The target is the iron complex transport system substrate-binding protein of Sinosporangium album.

Target sequence: MAAYDKAAADFRTRHAASLRNARVGILAYYDPELSLVHDPVKLLPPQVFTDLGGQLATIKGRSGTDKVSLENLDLLDDLDAIFLLAPKADIGGLDSNKLWRRVPAVSRSRVVVADERTYYGSIYSATELVTQFDKLFSTLT

Starting minibinder sequence: SEFYEDLNDEQFEEFKKVSLENVEIYKDLLENKGGELGKQEIKLYSRQIISIFEMIAEGEKKRQ

Co-folded model of the target and the binder:
């Protein structure tokens, strides 16, 4: 009955230390645009993340929901991990972009790419988001 | 600015399409299968439905 509540509680126990310390960015990639997805009032991914006890990282020198130019990816250098949403989990040419590959979280393989949608109305179920955040936080240990 | 405010027209139409499909899924879950959802999940989906309509409205205003 309460699969989400159990998954969230298990997540909080398993990742307690990382939840206190990790600087996580939630991003969306709509080729060629990369954007912060950090509104926990309006957007389900950051809403679930904050419900799990996560703190959304502030991107230095910009407001919290700003577009991130592919020419200025060094703005992501302070992130320990990146949760990246993309249609069909396809980040296309971003994966071969040398500035992207040099982002510390990316070079350390602390990135999860999750499907932002499907042809049948991708379900960003809260439980599936917990699963994807668990994958991400497992890279921190 | 929010990411949905910065999408181009094609991307925004796709965002609306996917978001409205999700609204219908969340509505069906809440109306017909709420006993299978946890109480926090019900709260999250109810809030998300409202937020989706607000985001679509804000995005359309910006494009007028």
């Amino acid at each position: 009955m309460a699969a989400y509540d159990k998954a969230a509680a298990d997540f909080r126990t398993r990742h307690a230390a990382s939840l206190r310390n990790a600087r996580v960015g939630i991003l969306a990639y709509y080729d060629p645009e990369l954007s912060l997805v950090h509104d926990p009032v309006k957007l389900l991914p950051p809403q679930v993340f904050t419900d799990l006890g996560g703190q959304l990282a502030t991107i230095k020198g910009r407001s919290g929901t700003d577009k991130v130019s592919l020419e200025n990816l060094d703005l992501l250098d302070d992130l320990d991990a990146i949760f990246l949403l993309a249609p069909k989990a396809d980040i296309g040419g971003l994966d071969s972009n040398k500035l992207w590959r040099r982002v510390p979280a990316v070079s350390r393989s602390r990135v999860v790419v999750a499907d932002e949608r499907t042809y049948y109305g991708s379900i960003y179920s809260a439980t599936e988001l917990v699963t994807q955040f668990d994958k991400l936080f497992s890279t921190l240990t | 600015s929010e990411f949905y405010e910065d999408l181009n027209d094609e991307q925004f139409e796709e965002f609306k399409k996917v978001s409205l499909e999700n609204v219908e899924i969340y509505k069906d879950l809440l109306e017909n299968k709420g006993g299978e959802l946890g109480k926090q999940e019900i709260k999250l989906y109810s809030r998300q439905i409202i937020s989706i309509f607000e985001m679509i409205a804000e995005g359309e205003k910006k494009r007028q």

Nothing here has been tested in a laboratory: all structures and all effects on binding are model predictions.

## Trial 1: Q11N/Q40K

Q: The binder's Q11, in helix 1, has no lasting target contact. Its Q40, in helix 2, lies against target Y4 and hydrogen-bonds to D51. How does the Q11N/Q40K variant bind compared with the starting design?

A: It is predicted to bind more tightly and becomes the reference. N11 rests on target Y30 and hydrogen-bonds to its backbone and to E33. K40 still meets Y4 and forms a salt bridge with D51, despite the positive R12 nearby. Either substitution, or both, could explain the gain.

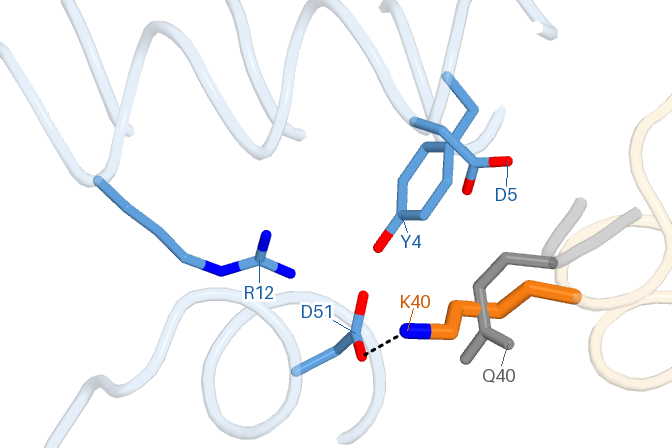
Q40K with target Y4, D5, R12 and D51; the old side chain is gray, the new one orange and target residues blue. Throughout, dashed lines are the polar contacts of just the one model drawn; the discussion ignores those that don't recur across predictions.

## Trial 2: G38M

Q: The binder's G38, in a loop, grazes target A2. Is there any binding benefit from G38M?

A: None; it is a large predicted liability. M38 lies against target D5, and binder S51 gains a hydrogen bond to the target's K42 backbone. These contacts do not explain the loss, but the loop may need a backbone conformation that glycine adopts most easily.

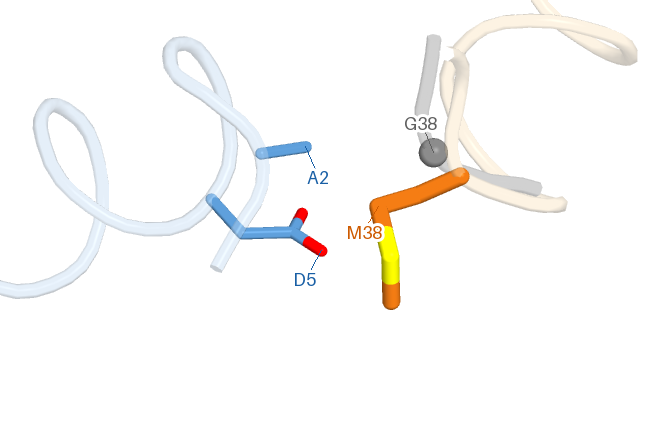
G38M with target A2 and D5.

## Trial 3: N11F/L44M

Q: The binder's N11 engages target Y30 and E33, while its L44, in helix 2, touches the target's own L44 and Q47. Is N11F/L44M expected to increase affinity?

A: No; little change is expected, and the reference stays. F11 loses the asparagine's contacts, whereas M44 reaches target Y4, V48 and D51 as well as L44 and Q47. A loss and a gain may be cancelling, though this pair alone cannot show it.

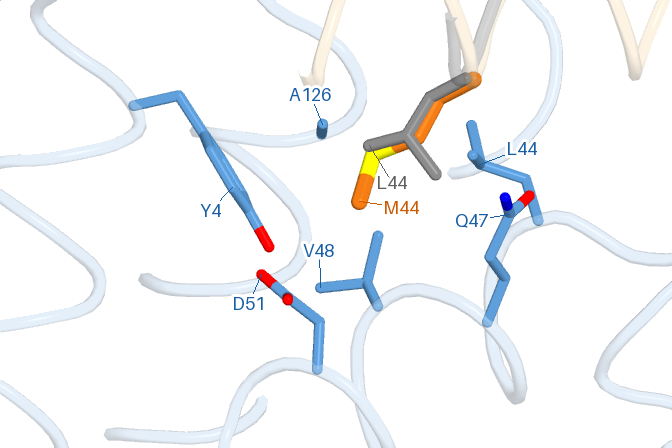
L44M with target Y4, L44, Q47, V48, D51 and A126.

## Trial 4: N8W

Q: The binder's loop residue N8 hydrogen-bonds to target E33 through both backbone and side chain. How does the N8W variant bind compared with the reference?

A: It is predicted to bind far more weakly. W8 leaves E33 for target Y119, and neighbouring binder residues F3, Y4 and N11 lose contacts. The bulky indole probably cannot fit where the small amide sat, which unsettles this stretch.

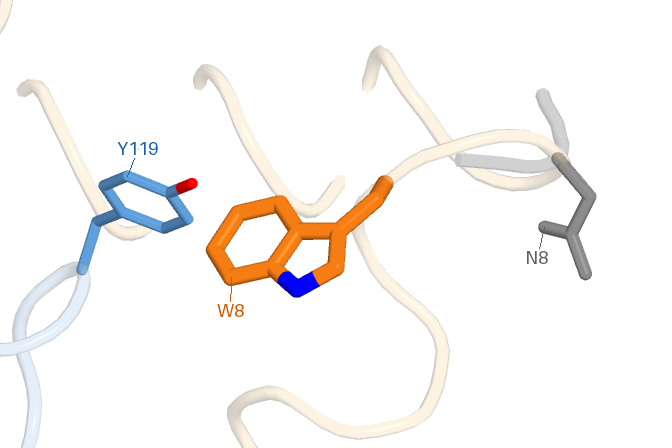
N8W with target Y119, the old binder laid onto the new pose.

## Trial 5: S19R

Q: The binder's S19, in helix 1, only brushes target Y120. Does S19R bring any binding benefit?

A: No, it is predicted to do considerable harm. R19 leans on target Y119 and binder N22 picks up T118, but N11 stops resting on target Y30 and binder M55 leaves L43. Making room for arginine may shift the binder away from better contacts.

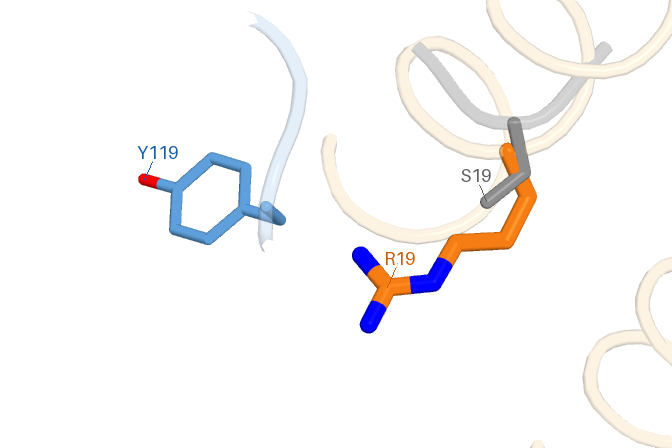
S19R with target Y119, the old binder laid onto the new pose.

## Trial 6: D6K/E14P

Q: The binder's loop residue D6 hydrogen-bonds to target T65, and its E14, in helix 1, sits near the similarly negative target E116. Is D6K/E14P expected to increase affinity?

A: No; a large decrease is expected, and the model cannot place the variant reliably. Proline may disrupt helix 1, and lysine may forfeit the T65 bond while bringing positive charge near target R62 and K67. Their effects cannot be separated.

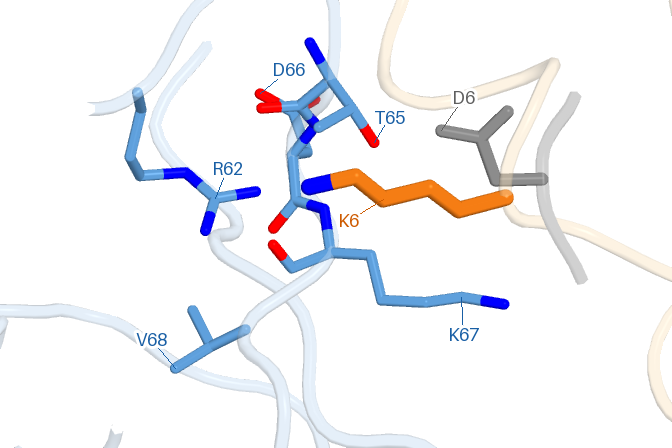
D6K with target R62, T65, D66, K67 and V68, the variant laid onto the earlier pose.

## Trial 7: E58S

Q: The binder's E58, in helix 2, pairs with target K42 in the starting design but has no consistent partner in the reference. How does the E58S variant compare in binding?

A: It is predicted to bind much as the reference does and is not kept. S58 also finds no partner, and binder Y4 loses its hydrogen bond to target K42. Neither that bond nor the charge at 58 seems essential.

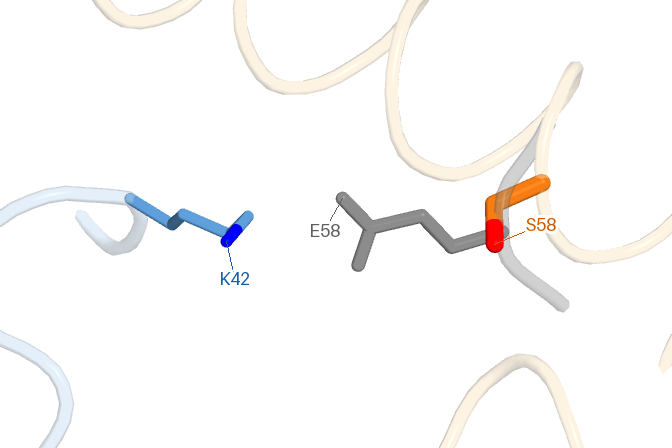
E58S with target K42.

## Trial 8: N11E

Q: The binder's N11 hydrogen-bonds to target E33 and the Y30 backbone. Any binding benefit from N11E?

A: None; it is a predicted liability. The binder shifts, leaving E11 in only glancing contact with target Y119. A carboxylate cannot donate hydrogen bonds as the amide does, and E33 probably repels it.

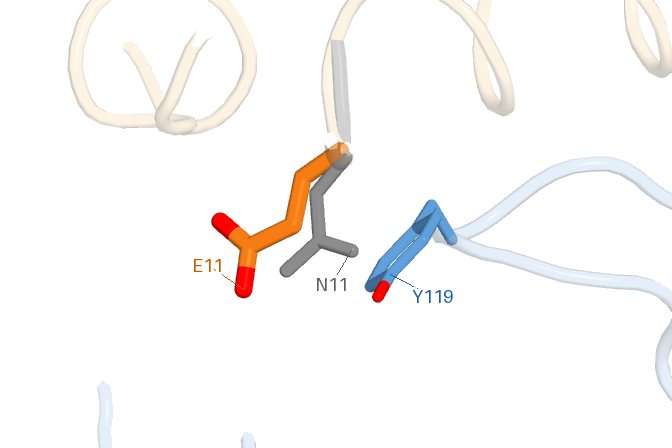
N11E with target Y119, the old binder laid onto the new pose.

## Trial 9: S1Q

Q: The binder's first residue, S1, makes backbone hydrogen bonds with the backbone of target G64 and D66. Is S1Q expected to increase affinity?

A: No; essentially no change is expected, so S1 stays. Q1 holds no lasting contact. Binder F15 and V18 gain target T118, while F3 and N11 lose some packing. The chain end is probably too mobile to contribute much.

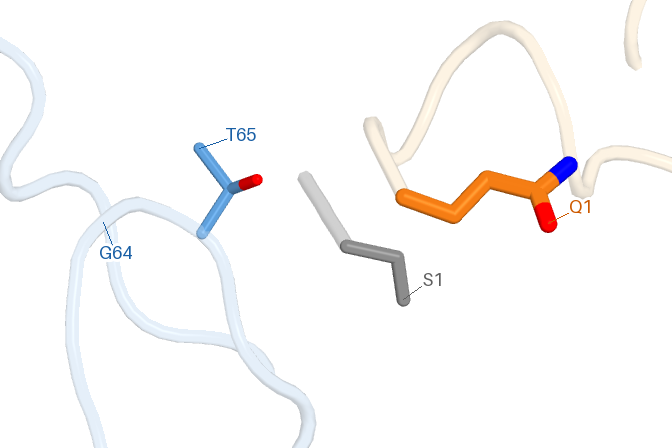
S1Q with target G64 and T65.

## Trial 10: Y26F/Y45N

Q: The binder's Y26, in helix 1, hydrogen-bonds to the backbone of target G121 and S122. Its Y45, in helix 2, rests on target A126 and bonds to that backbone. How does the Y26F/Y45N variant bind compared with the reference?

A: It is predicted to bind much more weakly, with no trustworthy bound structure. The pair removes both hydroxyls and the ring at 45. These tyrosines probably anchor the helices to the target, though either substitution could account for the loss.

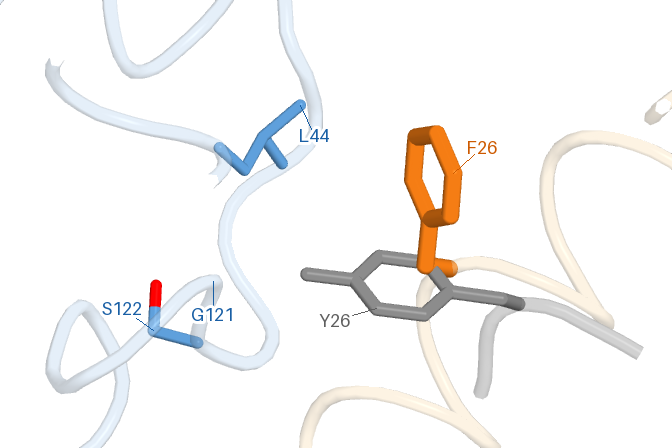
Y26F with target L44, G121 and S122, the variant laid onto the earlier pose.

## Trial 11: N11D

Q: The binder's N11 nestles against target Y30 and bonds to its backbone and to E33. Is there a binding benefit from N11D?

A: No, it is predicted to weaken binding. D11 keeps none of those contacts despite being nearly the same shape. Since glutamate also does worse, the likely requirement is a neutral hydrogen-bond donor beside the acidic E33, with size alone insufficient.

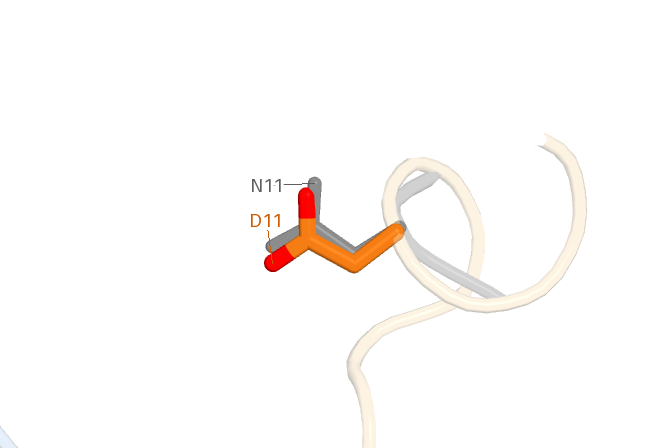
N11D, the old binder laid onto the new pose, with no target residue close enough to draw.

## Trial 12: L44M

Q: The binder's L44 touches target L44 and Q47. Is L44M on its own expected to increase affinity?

A: Yes, an increase is expected, and this variant becomes the reference. M44 keeps both contacts and adds target Y4, V48 and D51. Its longer, unbranched side chain probably fills this groove between target helices better than leucine. The result also suggests that N11F cancels this gain in trial 3.

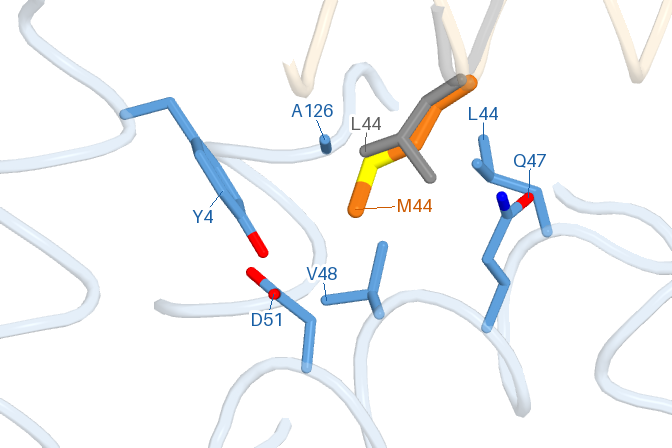
L44M with target Y4, L44, Q47, V48, D51 and A126.

## Trial 13: F3W

Q: The binder's loop residue F3 lies against target L43, T65 and Y120, with a backbone hydrogen bond to T65. How does the F3W variant bind compared with the reference?

A: It is predicted to bind more tightly and is carried forward as the reference. W3 covers target Y30, S35, V37 and T65. Elsewhere, the binder's N8 backbone bonds to target E33, Y45 meets target L44, and E58 pairs with K42. The broader ring probably suits the target's strand surface and may steady the binder's loop.

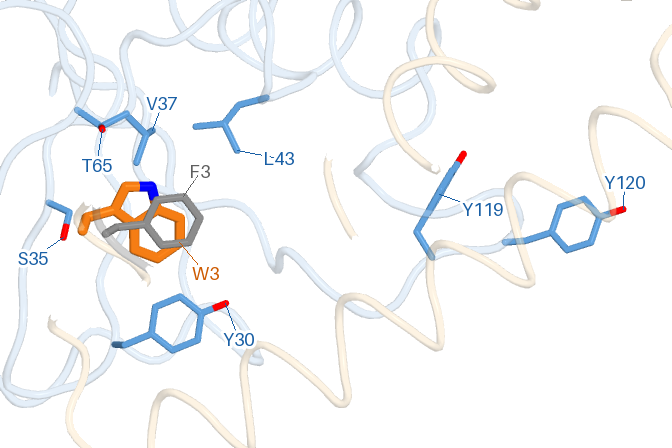
F3W with target Y30, S35, V37, L43, T65, Y119 and Y120.

## Trial 14: E14D/Q48A

Q: The binder's E14 now forms a salt bridge with target R117. Its Q48, in helix 2, hydrogen-bonds to the backbone of target K42 and L44. Any binding benefit from E14D/Q48A?

A: None; the predicted penalty is large. D14 loses the bridge and only skims target Y30, A48 makes no persistent contact, and binder N8 loses its backbone bond to E33. Aspartate may be too short and alanine has no amide, but their shares of the loss are unknown.

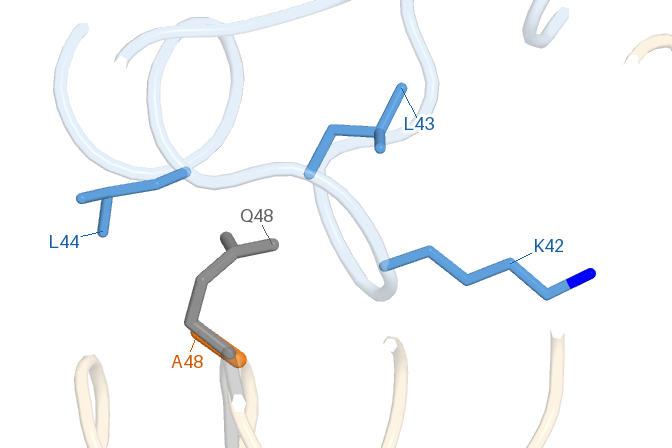
Q48A with target K42, L43 and L44.

## Trial 15: E41M

Q: The binder's E41, in helix 2, rests against target Y4. Is E41M expected to increase affinity?

A: No; a steep decrease is expected. M41 keeps Y4 and adds target A126, but distant contacts rearrange: binder Y26 gains target Y120, while W3 loses V37 and F15 loses Y30. The local contacts do not explain the drop, which may reflect a change in how the whole binder sits.

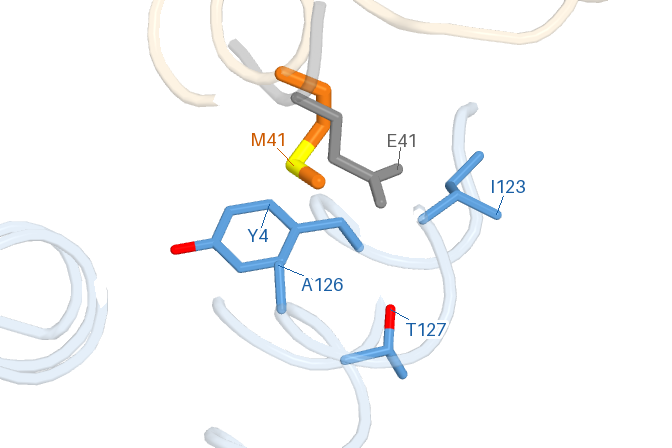
E41M with target Y4, I123, A126 and T127.

## Trial 16: F15Y/S51Q

Q: The binder's F15, in helix 1, touches target Y30, and its S51, in helix 2, touches target K42. How does the F15Y/S51Q variant bind compared with the reference?

A: It is predicted to bind far more weakly. Q51 still meets K42, but Y15 leaves Y30, binder W3 leaves V37, and N8 loses its backbone bond to E33. Crowding by either larger side chain is plausible, and neither is tested alone.

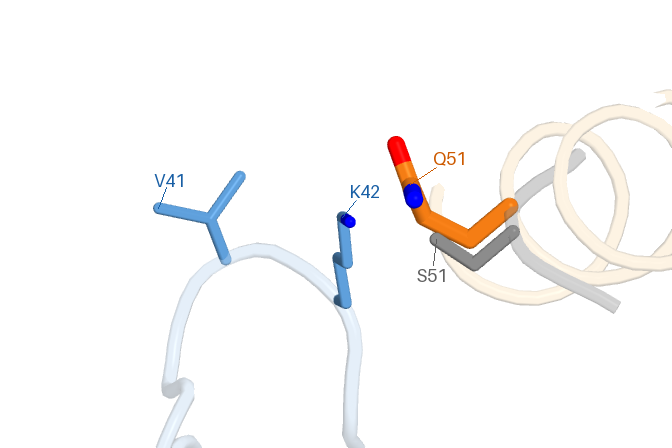
S51Q with target V41 and K42.

## Trial 17: R47N

Q: The binder's R47, in helix 2, makes only slight contact with target V41. Does R47N offer any binding benefit?

A: Neither benefit nor harm is predicted, and the reference stays. N47 merely brushes target Q47, and binder Y45 loses contact with target L44. Position 47 appears peripheral to the interface.

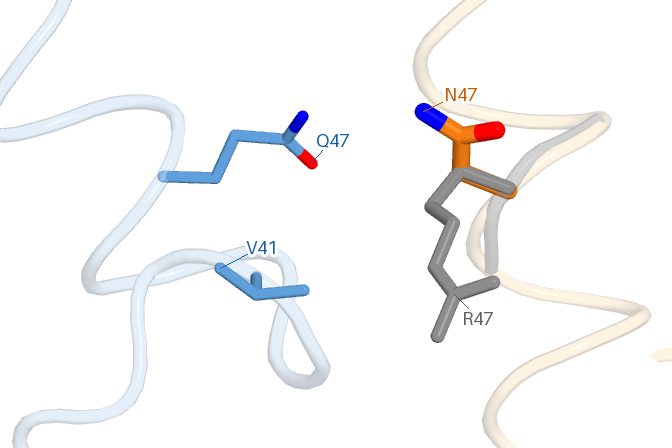
R47N with target V41 and Q47.

## What the predictions favor

The best design is the trial 13 variant, F3W/Q11N/Q40K/L44M, which is predicted to bind far better than the starting design.

Final sequence: SEWYEDLNDENFEEFKKVSLENVEIYKDLLENKGGELGKKEIKMYSRQIISIFEMIAEGEKKRQ

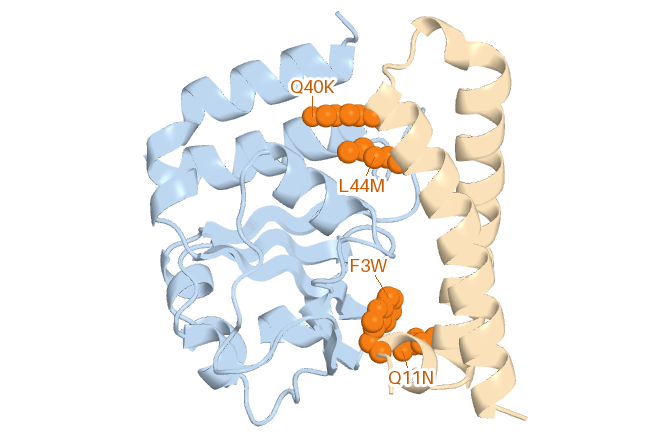
The final complex, with the target pale blue, the binder pale orange and side chains that differ from the start as orange spheres.

The predictions most clearly favor tryptophan at binder position 3, spread over target Y30, S35, V37 and T65, and methionine at 44, among target Y4, L44, Q47, V48 and D51. Beside target Y30 and E33 they favor small, neutral amides at binder positions 8 and 11. Lysine at 40 complements target D51, although its own contribution is not isolated.

On the evidence of paired substitutions, they also favor keeping the binder's Y26, Y45 and Q48, which in the final design hydrogen-bond to the target backbone at Y124, A126, and K42 and L44 respectively. The same caution applies to binder E14, which reaches target R117, and F15, which lies on Y30. Binder positions 1, 47 and 58 tolerate the substitutions tried.

The predictions disfavor acids and probably phenylalanine at binder position 11, bulky replacements for N8, S19 or G38, and methionine at 41. Several of these add new contacts yet are predicted to weaken binding, so a larger side chain seems useful only where it fills available space and leaves the surrounding polar anchors in place.